Editing a nanobody against RuvB

The starting design was a nanobody (VHH) that sat with its three CDR loops and part of its framework against a largely hydrophobic patch of bacterial RuvB, a subunit of the Holliday junction branch migration complex. All structures and binding effects described here were computed, and none was measured.

Target sequence: MTAPLRDRFGMTYHLNFYELDDVEQIVNRSARILNIDIDDETAIEIAKRSRRTPRIANRLLKRVRDYCQVRGDGKINNDHCFNAFEMLEVDETGLDSIDRKILEIIIDKFNGGPVGLNTIAAATGEDISTIEDVYEPYLIQLGFLDRTPRAGEISLKLKVHKVENPLSSRTK

Starting nanobody sequence: QVQLQESGGGLVQAGGSLRLSCAASGSVSSFPRVGWYRQAPGKQREFVAISFARLTLYAGSVKGRFTISRDNAKNTVYLQMNSLEPEDTAVYYCNVYVQQQEYWGQGTQVTVSA

Modelled complex:
Amino acid sequence: MTAPLRDRFGMTYHLNFYELDDVEQIVNRSARILNIDIDDETAIEIAKRSRRTPRIANRLLKRVRDYCQVRGDGKINNDHCFNAFEMLEVDETGLDSIDRKILEIIIDKFNGGPVGLNTIAAATGEDISTIEDVYEPYLIQLGFLDRTPRAGEISLKLKVHKVENPLSSRTK
Amino acid sequence: QVQLQESGGGLVQAGGSLRLSCAASGSVSSFPRVGWYRQAPGKQREFVAISFARLTLYAGSVKGRFTISRDNAKNTVYLQMNSLEPEDTAVYYCNVYVQQQEYWGQGTQVTVSA
């Protein structure tokens, strides 16, 4: 693992969204280390669903492998890979059922926020670190969430804030 | 740079239907997140519907009555509005979020008479 992965809060995550080609290389390298036989087409499909993040790519590769060992013939080919994606509920952009659950909780239970990340973690059954490291950053990048001025608190970006909103200037 | 053009607004009686369209053009050929917002006179702009890949989200007040959909070949997003109520009267705005930047259309007026 490189130094950017060790500094994964905020700065590393914002600076290290990887290009698809780089994530594909990471998938291929990890497959070699783990003795997983995949072809280039399958590596690309895993990379597309990896939220542009090496940690997620490695996690998804392992989950696909586990699926293929239990329900397939033990090989990771394209057909088994797509079956794994369907079972794991990971769409072509990398969103999964937890992403949906986070957004629906904020809308349905908290009227769009604001809400603390601890509360989201409790409501989803996910570790706070997973919410902070995996889900929140990608949902912010995609424009679903904003951080509020209060630490550890998020709000749905789907609400439009008025001019008196304490937002930072968009021109800097 | 993204340019958005809404159409399909108008006057309709309560219980009626309208279909809004938002055509997207510019330097970006795909739009990972698209949505509809609305603003009634004297009120804050509020979210109506969002589409991103297989994810759709609706405001509670329109759930079951409105449907967002996309035609990626035409770079167009739609809002089908059924069982319209006078409270749905507003300017409806198309919204696109791409590459961490937010783009808005100029809006289309929807007026629902009692």
């Amino acid at each position: 693992m490189t130094a950017p992965l060790r500094d994964r809060f905020g700065m590393t995550y914002h600076l290290n969204f990887y290009e698809l080609d780089d994530v594909e290389q990471i998938v291929n390298r990890s497959a070699r280390i783990l003795n997983i036989d995949i072809d280039d087409e399958t590596a690309i499909e895993i990379a597309k669903r990896s939220r542009r993040t090496p940690r997620i790519a490695n996690r998804l590769l392992k989950r696909v492998r586990d699926y293929c060992q239990v329900r397939g013939d033990g090989k990771i080919n394209n057909d088994h890979c797509f079956n794994a994606f369907e079972m794991l509920e990971v769409d072509e952009t990398g969103l999964d059922s937890i992403d949906r659950k986070i957004l629906e909780i904020i809308i349905d239970k908290f009227n769009g926020g604001p809400v603390g990340l601890n509360t989201i973690a409790a409501a989803t059954g996910e570790d706070i670190s997973t919410i902070e490291d995996v889900y929140e950053p990608y949902l912010i990048q995609l424009g679903f969430l904003d951080r509020t001025p209060r630490a550890g608190e998020i709000s749905l970006k789907l609400k439009v804030h008025k001019v008196e909103n304490p937002l930072s200037s968009r021109t800097k | 740079q993204v340019q958005l053009q809404e159409s399909g607004g108008g006057l309709v009686q309560a219980g009626g239907s309208l279909r809004l369209s938002c055509a997207a053009s510019g330097s970006v050929s795909s739009f990972p997140r698209v949505g509809w917002y609305r603003q009634a006179p004297g009120k804050q702009r509020e979210f109506v519907a969002i589409s991103f890949a297989r994810l759709t989200l609706y405001a509670g007040s329109v759930k079951g009555r409105f449907t967002i959909s996309r035609d990626n070949a035409k770079n167009t997003v739609y809002l089908q509005m059924n069982s319209l109520e006078p409270e749905d009267t507003a300017v409806y705005y198309c919204n696109v979020y791409v590459q961490q930047q937010e783009y808005w259309g100029q809006g289309t007026q929807v007026t629902v008479s009692a």

Numbering runs sequentially along each chain rather than following an antibody scheme. The binder's R33, I50, F52, L55 and L57 surrounded the target's F144, while its Y97 lay against target L142 and G143. Framework residues Y37, R45 and F47 covered target I107, L158 and V160, and the binder's R54 and K63 formed salt bridges to target E86 and D108, respectively.

1. The first candidate was Y97F+E102D, both in CDR3, where Y97 rested on target L142 and G143 and E102 grazed target K157. It was predicted to bind better and became the best design so far. F97 kept the tyrosine's contacts, D102 formed a salt bridge with target K157, and binder Q100 gained a hydrogen bond to the backbone of target Q141. The shorter acid may have placed its charge better, though the two edits were not separated.

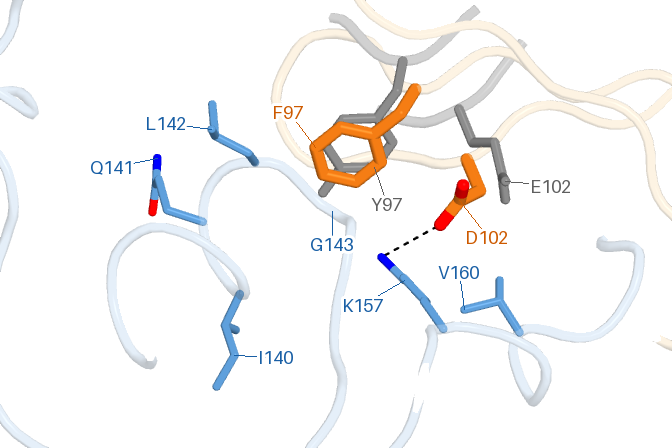
Y97F+E102D near target L142, G143 and K157, with old side chains gray, new ones orange and target residues blue. Only one of the repeated predictions is pictured each time, with dashes for its possible hydrogen bonds; only those that persist from model to model count as bonds in the text.

2. F52I+F97G changed the CDR2 ring that touched target T93, L95, L142 and F144, and the CDR3 ring over target L142 and G143. Predicted binding was about the same, and the edits were not kept. The nanobody adopted a different pose, with I52 against target F144 and L156 and G97 making no lasting contact. The tie therefore says little about whether the original pose could spare these rings.

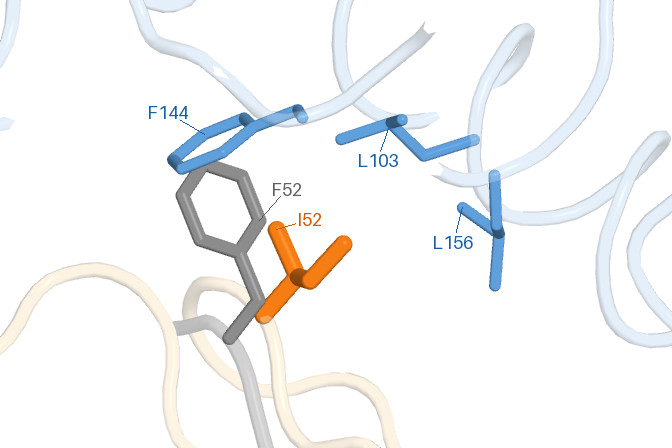
F52I with target L103, F144 and L156, the old binder overlaid on the new pose.

3. In R33Q+F52M, the CDR1 arginine had touched target F144 and hydrogen-bonded to the backbone of target G143, while F52 had spanned target T93, L95, L142 and F144. The result was a predicted gain, and both edits were carried forward. Q33 kept the arginine's contacts and added hydrogen bonds to the target's L142 backbone and K159. M52 kept all its partners but target L95, while binder F31 reached target E92 and binder N95 bonded to target K159. A neutral amide, able to donate and accept hydrogen bonds, plausibly suited the nearby lysine better than arginine did.

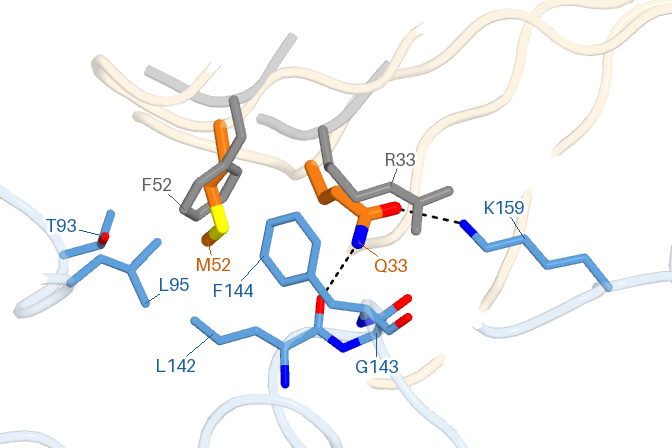
R33Q+F52M among target T93, L142, G143, F144 and K159.

4. I50L+L57F altered two CDR2 residues that met target F144, with L57 also touching target L103 and I107. The candidate was predicted to bind much worse. The nanobody moved, both positions left target F144, and binder Q33 lost its bonds to the target backbone. Both replacements were hydrophobic, so shape was the likely problem.

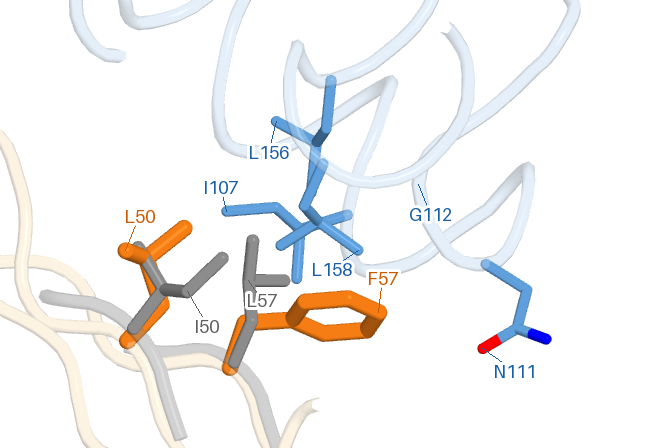
I50L+L57F near target I107, L156 and L158, the old binder overlaid on the new pose.

5. R54Y+D102Y replaced two charges: R54 had paired with target E86 and E92, and D102 with target K157 and K159. A large predicted loss followed. In a displaced pose, Y54 lay against target E89 and R100, and Y102 against target K159. Neutral rings cannot form salt bridges, and losing these at two edges probably loosened the fit.

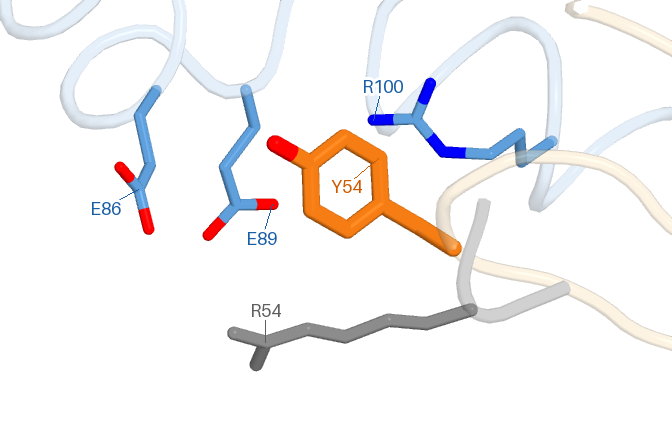
R54Y with target E86, E89 and R100, the old binder overlaid on the new pose.

6. F31A+T56E edited a CDR1 ring lying on target E92 and T93 and a CDR2 threonine that brushed target R100. Predicted binding was far weaker. E56 made salt bridges to target R170 and K172, but A31 had no stable partner, and the repositioned binder lost Q33's bonds to the target backbone. New charge pairs apparently did not repay the loss of established contacts.

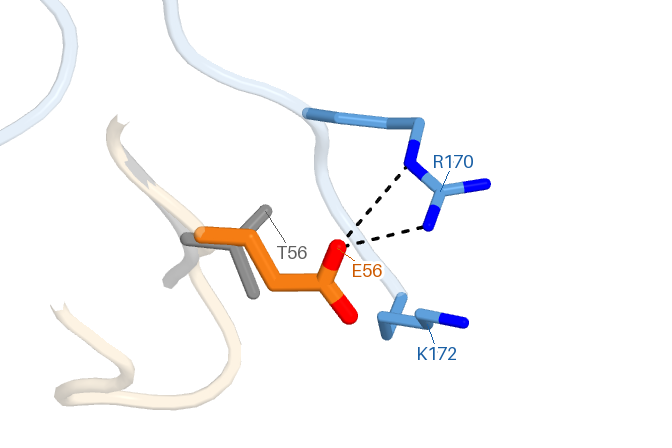
T56E with target R170 and K172, the old binder overlaid on the new pose.

7. Next came L57D+N95D, at the leucine against target L103, I107 and F144 and the CDR3 asparagine bonded to target K159. This was predicted to bind far worse. No reliable pose emerged, leaving no contacts to read. Burying a carboxylate among hydrophobic side chains is costly, which makes L57D the likelier cause.

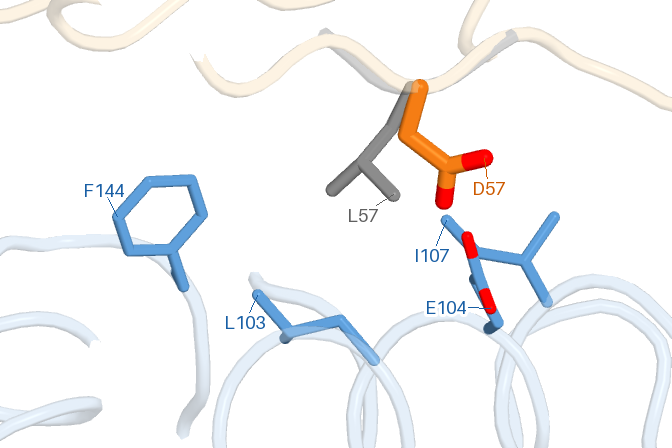
L57D near target L103, I107 and F144, the variant overlaid on the earlier design's pose.

8. L55V+F97N changed the leucine touching target L95, R100 and F144 and the ring on target L142 and G143. Predicted binding fell sharply. The binder shifted, V55 retained only target R100, and N97 merely skimmed the surface. Valine probably lacked the reach to cover the patch, although the lost ring may also have mattered in this pose.

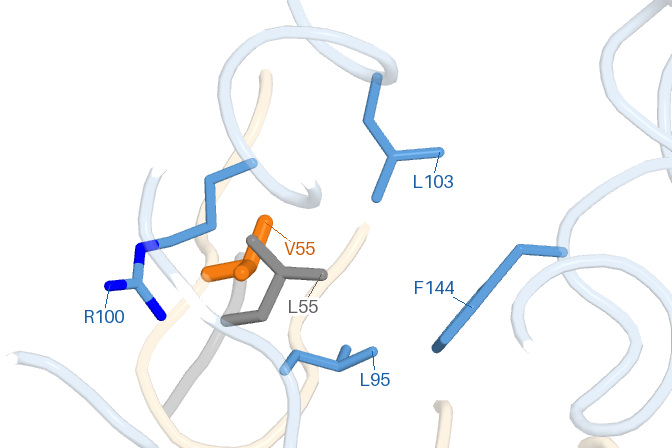
L55V beside target L95, R100, L103 and F144.

9. V28I+Q33E combined a CDR1 position without regular target contact and the glutamine bonded to the target's K159 and L142 and G143 backbone. The predicted loss was large. The complex had no dependable pose. Glutamate resembles glutamine in shape but cannot normally donate hydrogen bonds, so it may have been unable to satisfy that backbone.

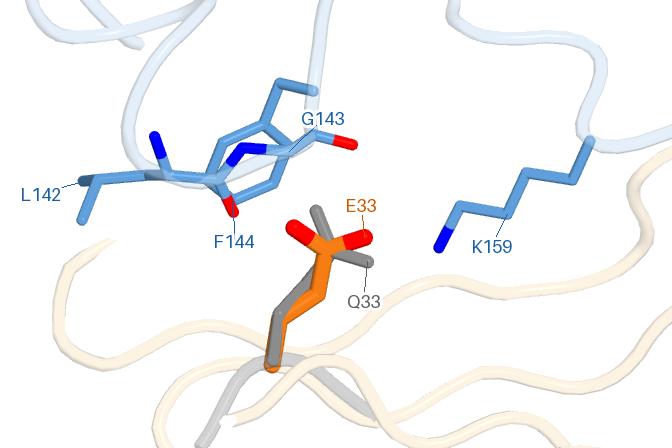
Q33E near target L142, G143, F144 and K159, the variant overlaid on the earlier design's pose.

10. R54Y+N95R replaced the arginine paired with target E86 and E92 and the asparagine bonded to target K159. Predicted binding was weaker. Y54 again lay on target E89 and R100 in a shifted pose, and R95 bonded to the backbone of target L142, which binder Q33 had released. Two losses sharing R54Y suggest that the arginine helped hold the orientation, though neither isolated it.

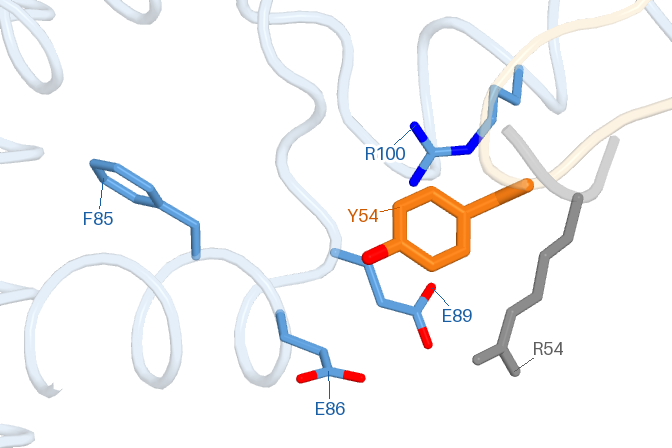
R54Y near target E86, E89 and R100, the old binder overlaid on the new pose.

11. Q33R+N95K edited two residues that both hydrogen-bonded to target K159, with Q33 also holding the target backbone. The candidate was predicted to bind much worse. It could not be placed with confidence. Arginine at 33 had been tolerated in the starting design, so the trouble may have been two positive charges together beside the target's lysine.

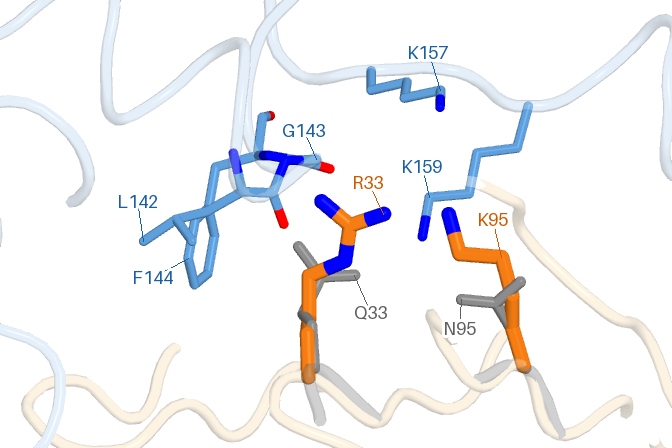
Q33R+N95K near target G143, K157 and K159, the variant overlaid on the earlier design's pose.

12. Q33Y+I50V changed that same hydrogen-bonding glutamine and the isoleucine against target F144. Predicted binding was much weaker. Y33 touched target F144 and K159 without the hydrogen bonds, V50 lost contact, and the altered pose brought binder R54 near the like-charged target R100. The ring probably could not replace the amide's bonds, and valine may have been too short.

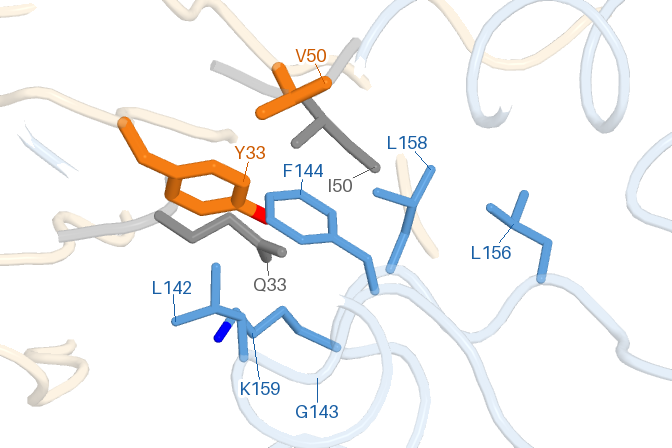
Q33Y+I50V near target L142, G143, F144 and K159.

13. M52F+Q101R restored the original residue where methionine touched target T93, L142 and F144, and changed a CDR3 glutamine with no settled partner. This gave a predicted loss. F52 regained target L95 and R101 found no partner, while binder F31 lost target E92. That contact had appeared in the candidate introducing M52, hinting that the flexible methionine accommodated F31 better, although the added charge could also have contributed.

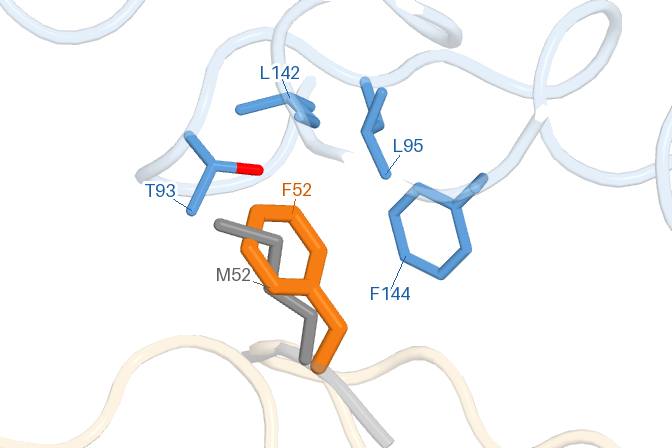
M52F among target T93, L95, L142 and F144.

14. V28I+V34I enlarged two CDR1 residues, neither in sustained contact with the target. The candidate was predicted to bind better and became the best design so far. Neither isoleucine engaged the target, so contacts do not explain the gain, and firmer internal support for the loop is only a guess. V28I's presence here also points to Q33E as the problem in candidate 9.

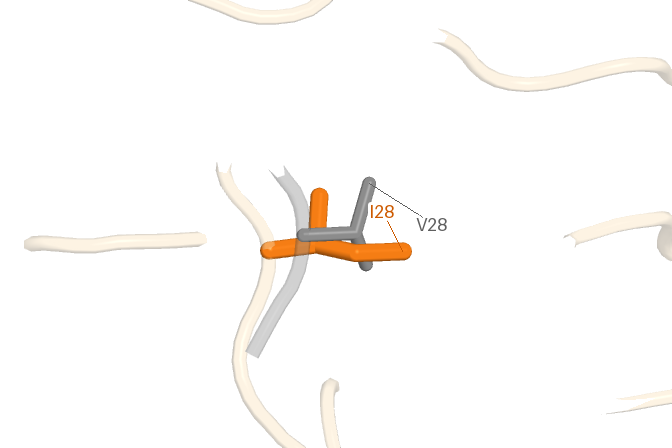
V28I, with no target residue close enough to be drawn.

15. F31Y+F97Y added a hydroxyl to the ring on target E92 and T93 and another to the ring on target L142 and G143. The outcome was a large predicted loss. The binder moved, and Y97 kept its contacts while Y31 disengaged. Since the starting design had accommodated Y97, a poor fit for the hydroxyl at 31 seems the likelier explanation.

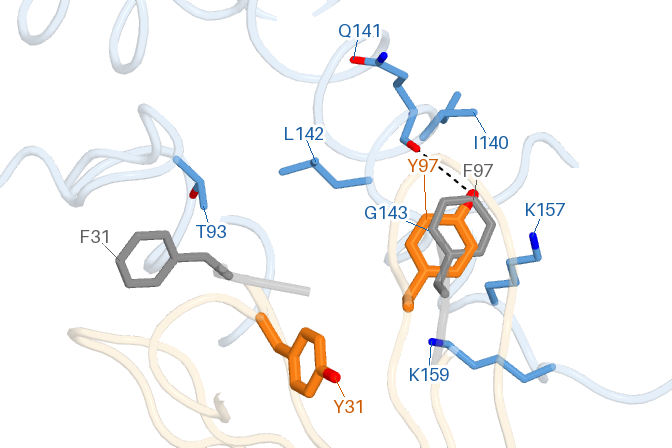
F31Y+F97Y near target T93, L142 and G143.

16. L57F+D102W replaced the leucine on target L103, I107 and F144 and the aspartate paired with target K157 and K159. Predicted binding was far weaker. In a shifted pose, F57 kept only target I107, and W102 lay on target K157 with the salt bridges gone. As in candidates 4 and 5, rings seemed ill suited to these positions.

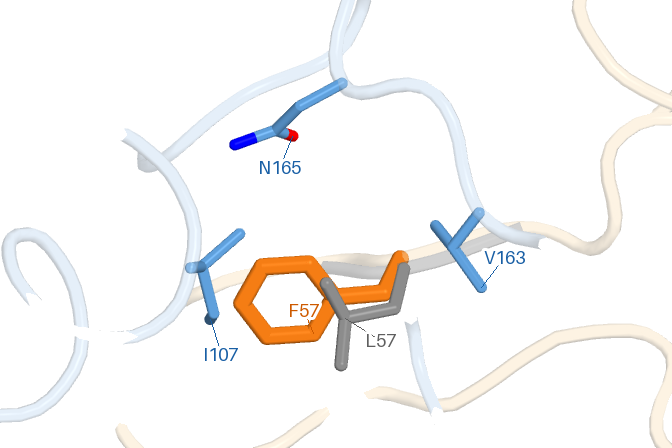
L57F with target I107, V163 and N165, the old binder overlaid on the new pose.

17. A53F+L57A changed a CDR2 alanine lightly touching target D91, E92 and T93, and the leucine on target L103, I107 and F144. It was predicted to bind far worse. No trustworthy pose was found. F53 may have crowded the target loop, while A57 probably left the hydrophobic patch uncovered.

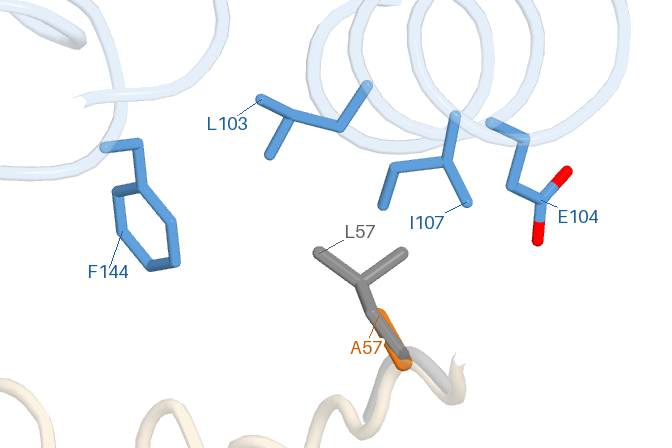
L57A near target L103, I107 and F144, the variant overlaid on the earlier design's pose.

The best design overall was candidate 14, carrying V28I+R33Q+V34I+F52M+Y97F+E102D. It was predicted to bind far better than the start, with a confidently modelled interface.

Final nanobody sequence: QVQLQESGGGLVQAGGSLRLSCAASGSISSFPQIGWYRQAPGKQREFVAISMARLTLYAGSVKGRFTISRDNAKNTVYLQMNSLEPEDTAVYYCNVFVQQQDYWGQGTQVTVSA

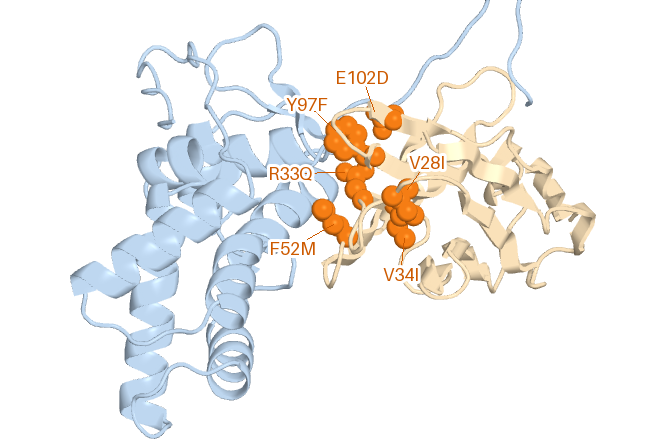
The final complex, with the target pale blue, the binder pale orange and side chains differing from the start as orange spheres.

Because edits came in pairs, the preferences at single positions are inferences. The predictions favor a closely fitted hydrophobic cover around target F144, made of binder I50, M52, L55 and L57, flanked by phenylalanines at 31 and 97. They favor neutral amides at binder positions 33 and 95 for target K159, with Q33 also bonding to the target's L142 and G143 backbone. At the rim, they favor binder R54 against target E86 and E92, and binder D102 against target K157 and K159. They argue against making binder 57 larger, smaller or charged, trading the rim charges for rings, or replacing the amide at 33.